A protein surface that mixes aromatic rings with charged and polar groups poses a chemical problem: a binder must cover the rings without stranding the polar groups away from water. The surface here belongs to a DUF924-domain-containing protein from Eurotiales, possibly a single domain of it, and the binder is a helical miniprotein of 73 residues. Every structure and every effect on binding below is computed by a prediction model rather than measured.

Target sequence: MTTKTYENVLSFWFGSKSSRDYLKQKSFWYGSPADDAYVRKNLGTSYEAARSGELDSWTRAGEGEGALALILLLDQVPRNIFRGKPQAYATDSKAVSVARVAVGEGWDKNMPSIQRRYIYSPFNHSEILEDQELSVKLFTELGDPYHLQFATDFYEQIKRDGRFKHRDQILGR

Starting binder: MSEELRKLLEKYYKVLKKYKKAGDAEGFMKWLEENVPDEELQFAVLQMFANEQDDKEYFMNLMEKFFEFRLKK

Co-folded model of the target and the binder:
Amino acid sequence: MTTKTYENVLSFWFGSKSSRDYLKQKSFWYGSPADDAYVRKNLGTSYEAARSGELDSWTRAGEGEGALALILLLDQVPRNIFRGKPQAYATDSKAVSVARVAVGEGWDKNMPSIQRRYIYSPFNHSEILEDQELSVKLFTELGDPYHLQFATDFYEQIKRDGRFKHRDQILGR
Amino acid sequence: MSEELRKLLEKYYKVLKKYKKAGDAEGFMKWLEENVPDEELQFAVLQMFANEQDDKEYFMNLMEKFFEFRLKK
């Protein structure tokens, strides 16, 4: 069995560093039933290990690479494999905690912009206003005005409503 | 918003819903490359494929902001 290394998670999500598609957009990022099954097949076991705490040491592995991989497993993968279900959000607070460490250590600053966006995604997915304020700050510093508009929209929803109202039915609230 | 922009965004929304219902993100990405000349606007519309909120009113309002932002440049 190939161990579930954070390098393997990163290669799956972003492509191999030696490949022509490295860091280029992947269709499975955007989600479809087939893409979500593909993500579940390849990363479902890694997600469960991340959720259970088995991969907590990844938070400080490498110089941000372990944290990025763990954030992908805790924030992005459940949105693919539990689309439309409460479980999609179940590990959001843990993902925020890992992202806070990565930003606090400054590891995000040495990453390509597309990877920095994934480091920051837990903040703009959070229903905590302070996390949303940090999201807008970080996306402003990133210098990507199109992602900043999405981050600003999410911040405005939380500021206005105190929550993402579209999740109410999913979460039974 | 202008009537021309409204018709354009309604077209993008119909295509988005068609590809999203079909589960075909790759086909949608290709359609955007062929039909939306501005790469930044292609990216903005593509993000709506993954967005948890995809009702027409939300799409129209958010995409109008991207078009207004782009036109001010």
């Amino acid at each position: 069995m190939t161990t579930k290394t954070y390098e393997n998670v990163l290669s799956f999500w972003f492509g191999s560093k030696s490949s022509r598609d490295y860091l280029k957009q992947k269709s499975f990022w955007y989600g479809s039933p087939a893409d979500d099954a593909y993500v579940r097949k390849n990363l479902g076991t890694s997600y469960e290990a991340a959720r259970s705490g088995e991969l907590d040491s990844w938070t400080r592995a490498g110089e941000g690479e372990g944290a990025l991989a763990l954030i992908l497993l805790l924030d992005q993968v459940p949105r693919n494999i539990f689309r439309g279900k409460p479980q999609a959000y179940a590990t959001d607070s843990k993902a925020v905690s890992v992202a806070r460490v990565a930003v606090g250590e400054g590891w995000d600053k040495n990453m390509p912009s597309i990877q920095r966006r994934y480091i920051y995604s837990p903040f703009n997915h959070s229903e905590i206003l302070e996390d949303q304020e940090l999201s807008v700050k970080l996306f402003t510093e990133l210098g990507d005005p199109y992602h900043l508009q999405f981050a600003t929209d999410f911040y405005e929803q939380i500021k206005r409503d105190g929550r993402f109202k579209h999740r109410d039915q999913i979460l039974g609230r | 918003m202008s009537e021309e922009l409204r018709k354009l965004l309604e077209k993008y929304y119909k295509v988005l819903k068609k590809y999203k219902k079909a589960g075909d993100a790759e086909g949608f990405m290709k359609w955007l490359e062929e039909n939306v000349p501005d790469e930044e606007l292609q990216f903005a519309v593509l993000q709506m494929f993954a967005n948890e909120q995809d009702d027409k009113e939300y799409f129209m309002n958010l995409m109008e902001k991207f078009f207004e932002f782009r036109l001010k440049k």

The binder initially meets the target mainly through its third and fourth helices. Mutations are always in the binder, and each mutant is built on and compared with the incumbent, the best design so far.

## Mutant 1

What do A44L and V45F do in helix 3?

Result: Predicted binding is greatly improved. Ala44 only grazed the target and Val45 had no lasting contact. Leu44 now rests against the target's Tyr146, His147 and Phe150, and Phe45 also reaches Phe150. The binder repositions, bringing its Phe43 onto the target's Trp29. Covering more aromatic surface probably helps, though neither mutation is tested alone. Both carry forward.

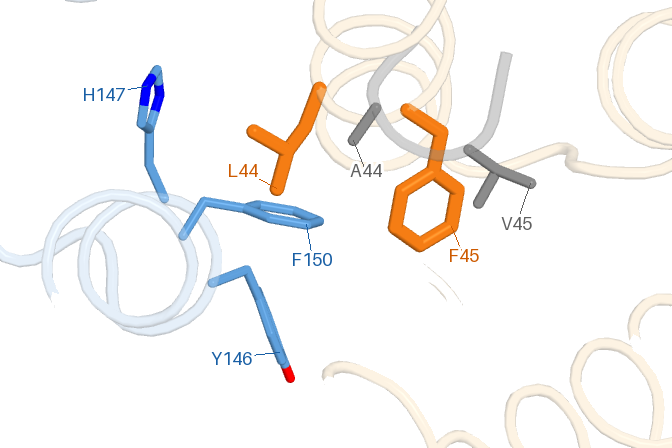
A44L and V45F by the target's Tyr146, His147 and Phe150, with the old binder overlaid on the new pose (old side chains gray, new orange, target residues blue). Only one of the repeated predictions is pictured each time, with dashes for its possible hydrogen bonds; the discussion ignores those that don't recur across predictions.

## Mutant 2

How do E39D, L46I and M48S fare in the same helix?

Result: The modelled interaction gets much weaker. In the incumbent, Glu39 makes a backbone hydrogen bond with the target's Gln25, Leu46 lies on its Tyr30, and Met48 covers its His147, Phe150 and Phe154. Serine would offer those rings little, but the mutant has no reliable placement to confirm this explanation.

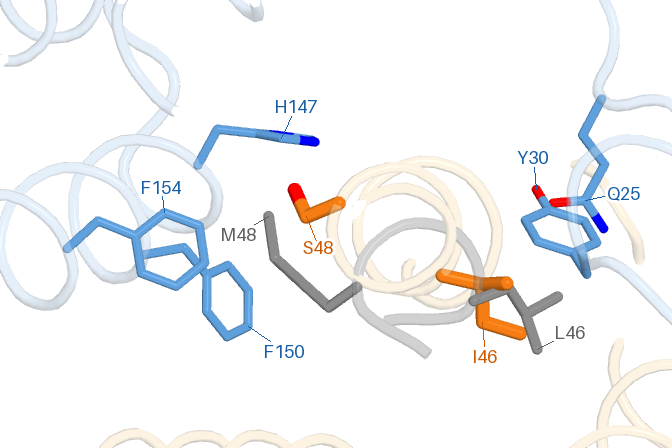
M48S and L46I near the target's Tyr30, His147, Phe150 and Phe154.

## Mutant 3

What follows from L44F, L46F and Q47K?

Result: Predicted binding is sharply reduced. Both phenylalanines keep the leucines' partners. Position 47 trades a hydrogen bond with the target's Gln76 for one with Ser121, beside Tyr118. In helix 4, the binder's Met63 leaves the target's Phe150, so the added bulk may disturb the fit.

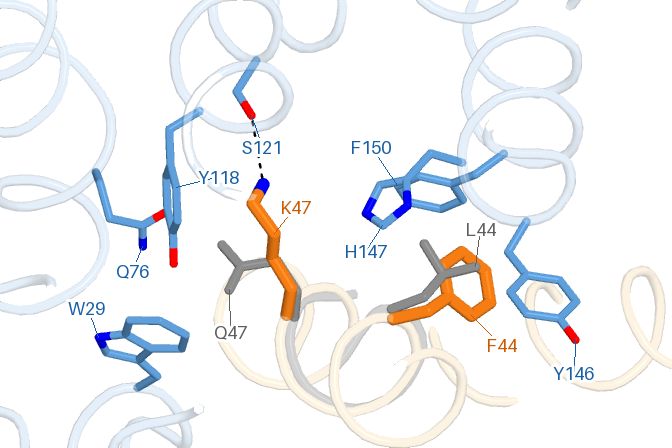
L44F and Q47K amid the target's Gln76, Tyr118, Ser121 and Phe150.

## Mutant 4

What happens with L44A, A50K and K65R?

Result: The modelled interaction gets stronger. Ala50 touched the target's Tyr30 and made a backbone hydrogen bond with Arg83. Lys50 keeps both, extends along the target's Trp29 and Arg79, and hydrogen-bonds to Gln76, Asn80 and the Trp29 backbone. Its greasy stem and polar tip plausibly explain the gain.

Arg65 preserves the salt bridge to the target's Asp153, and Ala44 still touches His147 and Phe150, so leucine is evidently dispensable there. All three mutations carry forward.

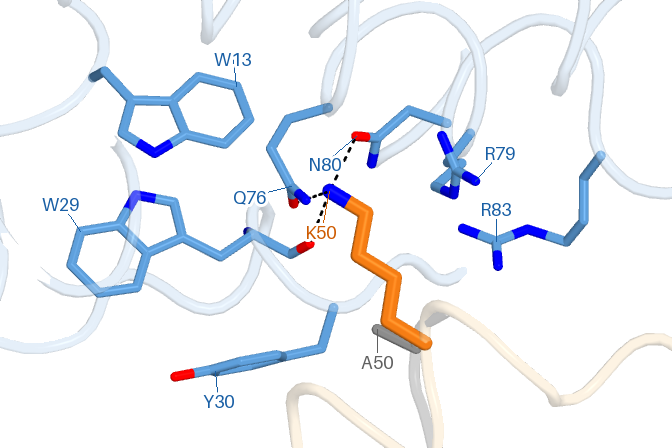
A50K among the target's Trp29, Tyr30, Gln76, Arg79 and Asn80.

## Mutant 5

How does helix 3 respond to E40D, F43R and E52P?

Result: Predicted binding is greatly reduced. The incumbent's Phe43 nestles among the target's Trp29, Ile114, Arg117, Tyr118 and His147, while Glu40 pairs with Arg117 and Glu52 hydrogen-bonds to His166. No dependable pose emerges for the mutant. Arginine may be repelled by the target's Arg117, and proline may distort the helix.

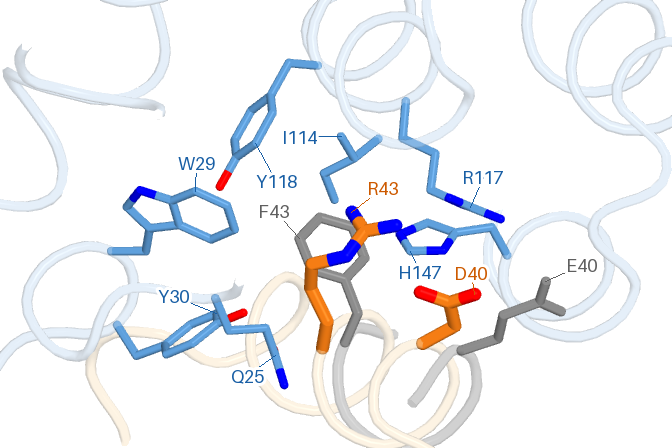
F43R and E40D, overlaid on the incumbent's pose, near the target's Trp29, Arg117 and Tyr118.

## Mutant 6

What comes of E40Q with L46F?

Result: A much weaker interaction is modelled. Gln40 stays against the target's Tyr146 but, being neutral, loses the salt bridge to Arg117. Phe46 touches the target's Tyr30 as leucine did. The missing charge is a plausible cause, although L46F also appears in the weakened mutant 3.

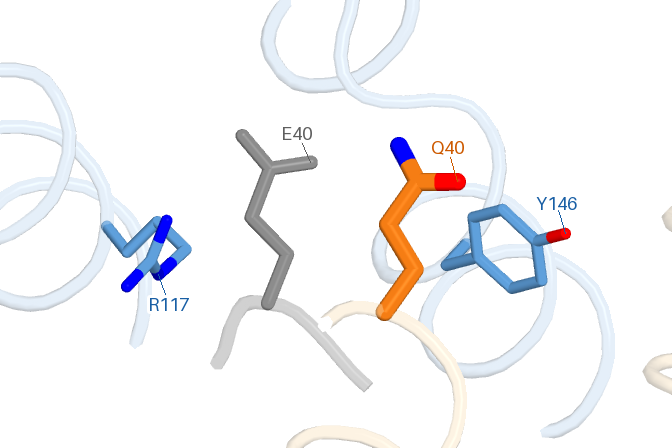
E40Q beside the target's Arg117 and Tyr146.

## Mutant 7

What is the effect of D38E, K50R and D54M?

Result: Predicted binding is much reduced. Arg50 retains the target's Tyr30 and Trp29 backbone but loses lysine's hydrogen bonds to Gln76 and Asn80, perhaps because its broad tip fits poorly. In the loops, Met54 abandons the target's Arg83 and Gly84, while Glu38 keeps the hydrogen bond to Tyr146. The binder also shifts.

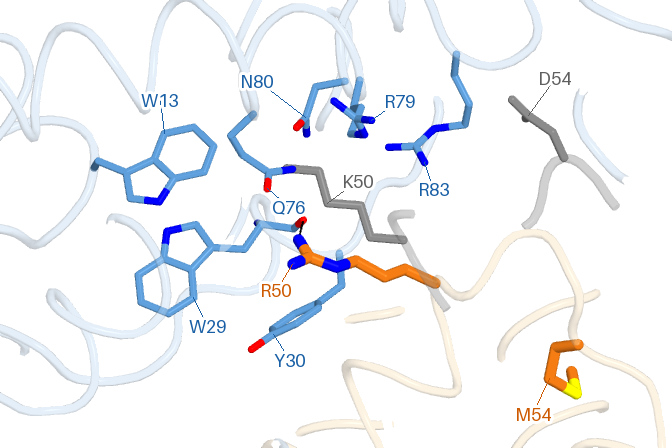
K50R and D54M near the target's Trp29, Gln76, Asn80 and Arg83.

## Mutant 8

Where do F43H, M48F and R65K lead?

Result: The modelled interaction weakens greatly. His43 leaves phenylalanine's pocket for the target's Gln25, suggesting that a smaller, more polar ring is a poor substitute. As the pose moves, Phe48 keeps the target's Phe150 but loses Phe154, and Lys65 meets Gln149 instead of pairing with Asp153.

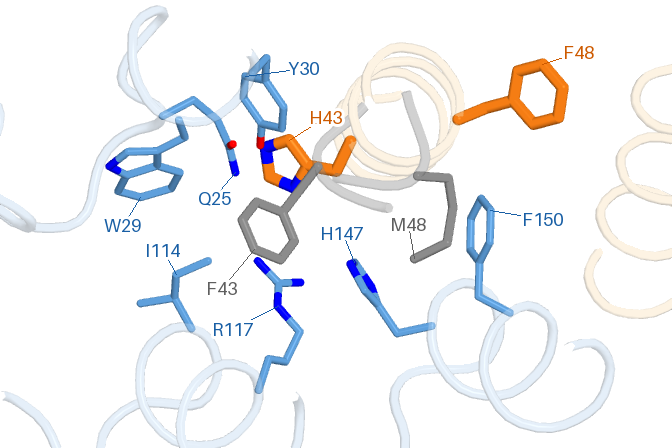
F43H and M48F with the target's Gln25, Trp29, His147 and Phe150.

## Mutant 9

What do A44N, Q53N and R65I bring?

Result: Predicted binding is reduced by a wide margin. The binder repositions, and Asn44 contacts the target's Tyr146 in place of His147 and Phe150. The shorter Asn53 loses the target's Arg83 and Tyr30 backbone. Ile65 lies against the target's Pro145 and Gln149 and cannot form a salt bridge with Asp153. Any of these could contribute.

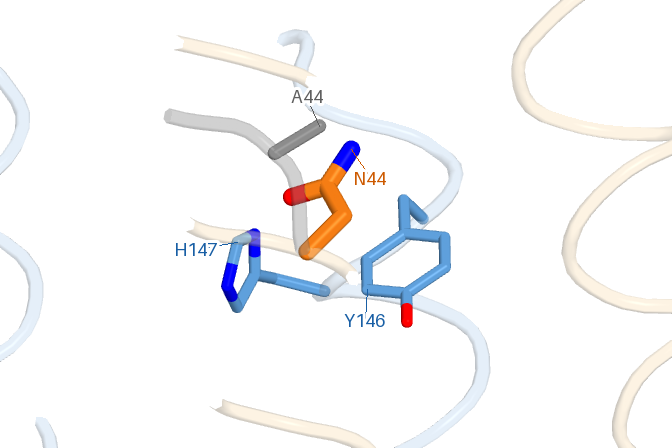
A44N by the target's Tyr146 and His147, with the old binder overlaid on the new pose.

## Mutant 10

How do D38N, L62E and F66L play out?

Result: The modelled interaction is far weaker. Leu62 covered the target's Phe150 and Phe154, whereas Glu62 loses both and sits near the like-charged Asp153, a likely repulsion. Leu66 also leaves the target's Phe150, Asn38 loses the hydrogen bond to Tyr146, and the pose changes.

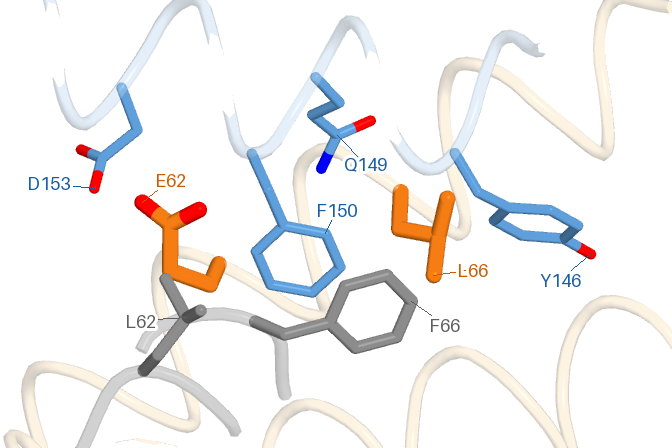
L62E and F66L near the target's Tyr146, Phe150 and Asp153, with the old binder overlaid on the new pose.

## Mutant 11

What happens when F43N accompanies D54A?

Result: Predicted binding is heavily reduced. Asn43 hydrogen-bonds to the target's Gln25 and vacates the pocket around Trp29 and Tyr118, while Ala54 lets go of Arg83 and Gly84. The binder shifts again. Together with mutants 5 and 8, this suggests that position 43 needs a large nonpolar side chain.

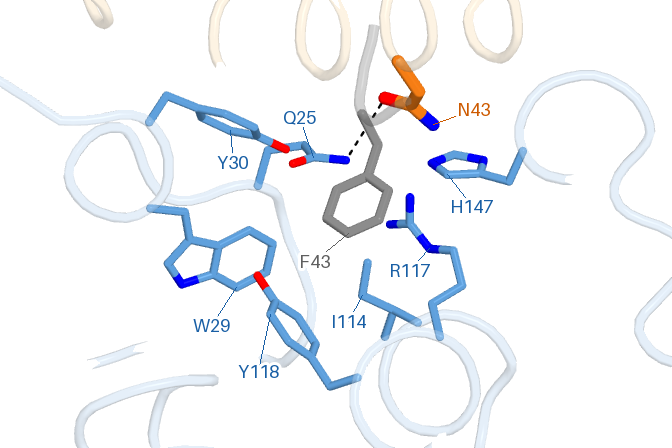
F43N with the target's Gln25, Trp29, Ile114 and Tyr118.

## Mutant 12

What about A44L, M48K and F66V?

Result: The modelled interaction gets considerably weaker. Leu44 regains the target's Tyr146, but the smaller Val66 loses it, and Lys48 keeps Phe150 without reaching Phe154. Since Leu44 was part of the improved mutant 1, the new charge at 48 or the missing ring at 66 seems the likelier cause.

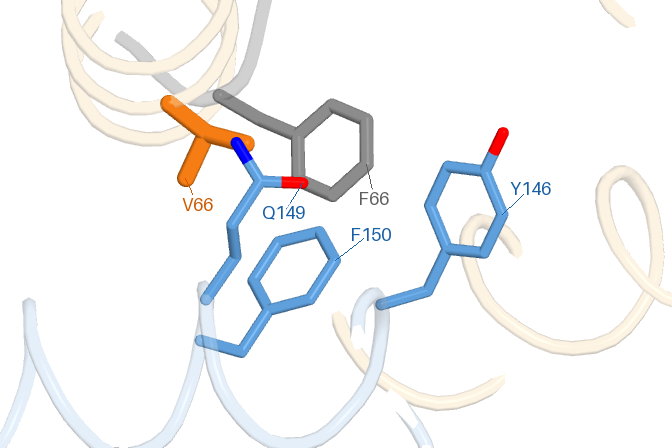
F66V beside the target's Tyr146, Gln149 and Phe150.

## Mutant 13

How does the binder take L5M, Q47V and M63F?

Result: Predicted binding is greatly reduced. Gln47 lay on the target's Tyr30 and hydrogen-bonded to Tyr118. Val47, with no polar tip, touches the target's His147 and Phe150 instead. Phe63 loses methionine's contact with Phe150, and Met5, in helix 1, gives up a marginal one with Tyr146. The binder's Lys50 also loses the target's Asn80, so the disturbance appears to spread.

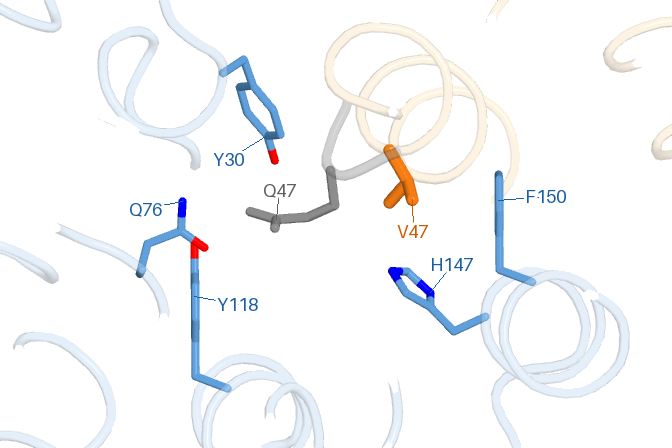
Q47V among the target's Tyr30, Tyr118, His147 and Phe150.

## Mutant 14

What results from E40S and F66A?

Result: The model gives a much weaker interaction. Ser40 forfeits the salt bridge to the target's Arg117, and Ala66 keeps Tyr146 and Gln149 but loses Phe150. In the shifted pose, the binder's Phe43 slips off the target's Trp29 and Tyr118. The charge at 40 and the bulk at 66 may both help hold the binder in place.

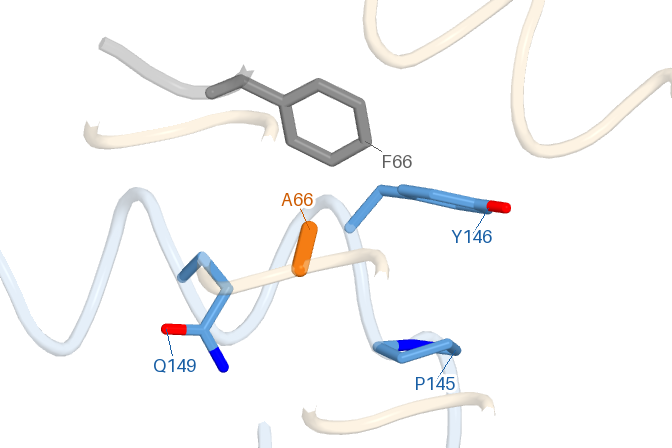
F66A near the target's Pro145, Tyr146 and Gln149, with the old binder overlaid on the new pose.

## Mutant 15

What do L5E and N51D do?

Result: Predicted binding is essentially unchanged. Position 5 only brushes the target's Tyr146 either way, and Asp51 keeps asparagine's hydrogen bond to His125. Both sites seem to tolerate an acid, but the incumbent stays.

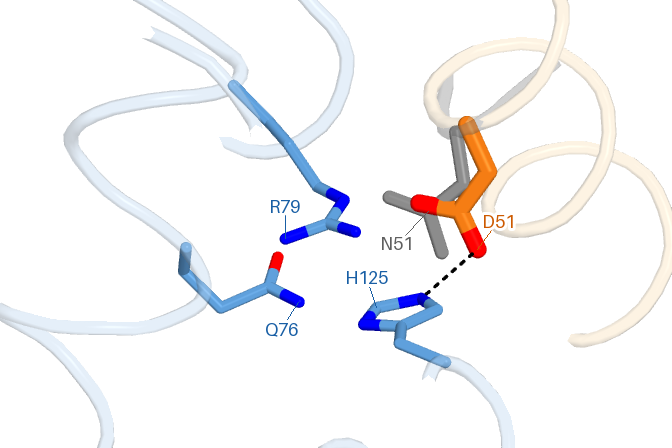
N51D near the target's Gln76, Arg79 and His125.

## Mutant 16

How do L41W, L62V and F69H compare with the incumbent?

Result: The modelled interaction becomes far weaker. Trp41 adds a hydrogen bond to its existing partner, the target's Tyr146, and His69 stays on Gln149. Val62 still touches the target's Phe150 but falls short of Asp153 and Phe154. As in mutant 10, leucine's nonpolar reach may be what is missing.

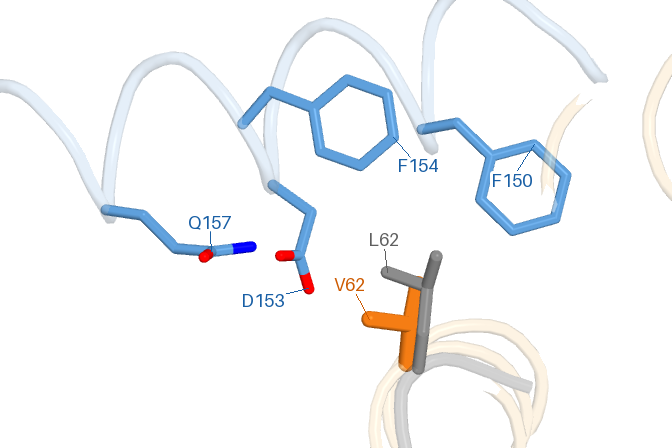
L62V facing the target's Phe150, Asp153 and Phe154.

## Mutant 17

What follows from L46F, E52A and Y58F?

Result: Predicted binding is sharply reduced. The substitutions remove the groups through which Glu52 hydrogen-bonds to the target's His166 and Tyr58 to its Gln157. They also enlarge the residue lying on the target's Tyr30. With the mutant's placement uncertain, no single cause can be identified.

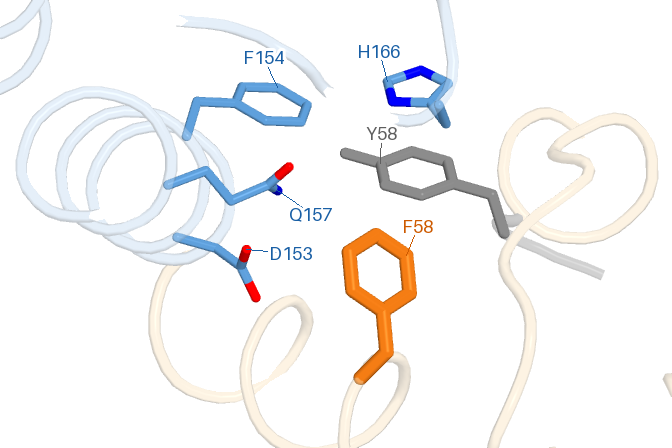
Y58F, overlaid on the incumbent's pose, near the target's Gln157 and His166.

## Mutant 18

What comes of M29H, F69K and R70M?

Result: Predicted binding is improved. Position 29, in helix 2, has no stable target contact before or after. In helix 4, Lys69 stays against the target's Gln149, and Met70 keeps Tyr146 and Gln149 while losing arginine's hydrogen bond. Elsewhere, the binder's Met48 gains the target's His147 as Ala44 loses it. These modest changes do not clearly explain the gain. All three mutations carry forward.

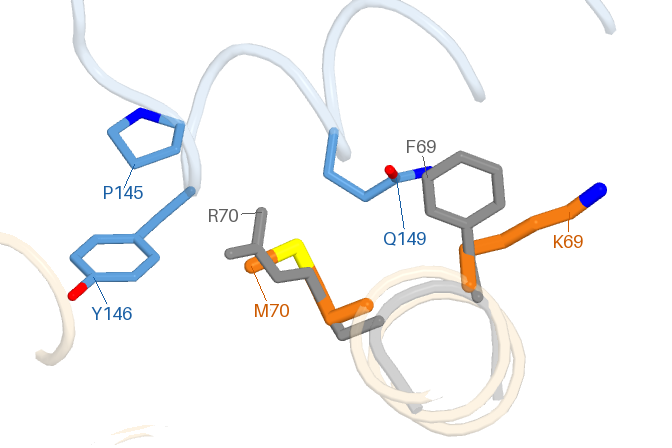
R70M and F69K near the target's Pro145, Tyr146 and Gln149.

## What this target wants

Mutant 18 is the best design overall, with a confidently modelled interface and much better predicted binding than the start. It carries M29H, V45F, A50K, K65R, F69K and R70M.

Final binder: MSEELRKLLEKYYKVLKKYKKAGDAEGFHKWLEENVPDEELQFAFLQMFKNEQDDKEYFMNLMERFFEKMLKK

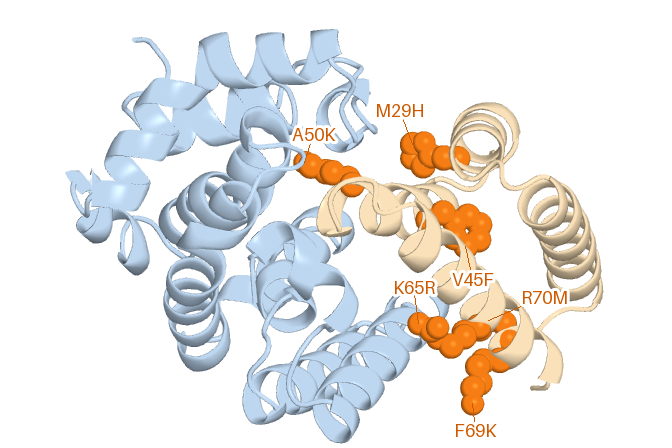
The final complex, with the target pale blue, the binder pale orange and side chains that differ from the start as orange spheres.

Because mutations always come in groups, preferences at single positions are inferences. The predictions favor nonpolar cover for the target's rings: the binder's Phe43 in the pocket around Trp29 and Tyr118, Leu46 on Tyr30, and Phe45, Met48, Leu62, Met63 and Phe66 around Phe150. Alanine suffices at position 44.

They also favor polar side chains with suitable reach. The binder's Lys50 and Gln47 meet the target's Gln76, with Lys50 also bonding to Asn80. Binder Glu40, Asp54 and Arg65 pair with target Arg117, Arg83 and Asp153, respectively, while binder Glu52 and Tyr58 hydrogen-bond to target His166 and Gln157.

The predictions disfavor designs with a polar residue at binder position 43, phenylalanine at 46, arginine at 50, a neutral residue at 40, a smaller side chain at 62 or 66, or an acid at 62 facing the target's Asp153.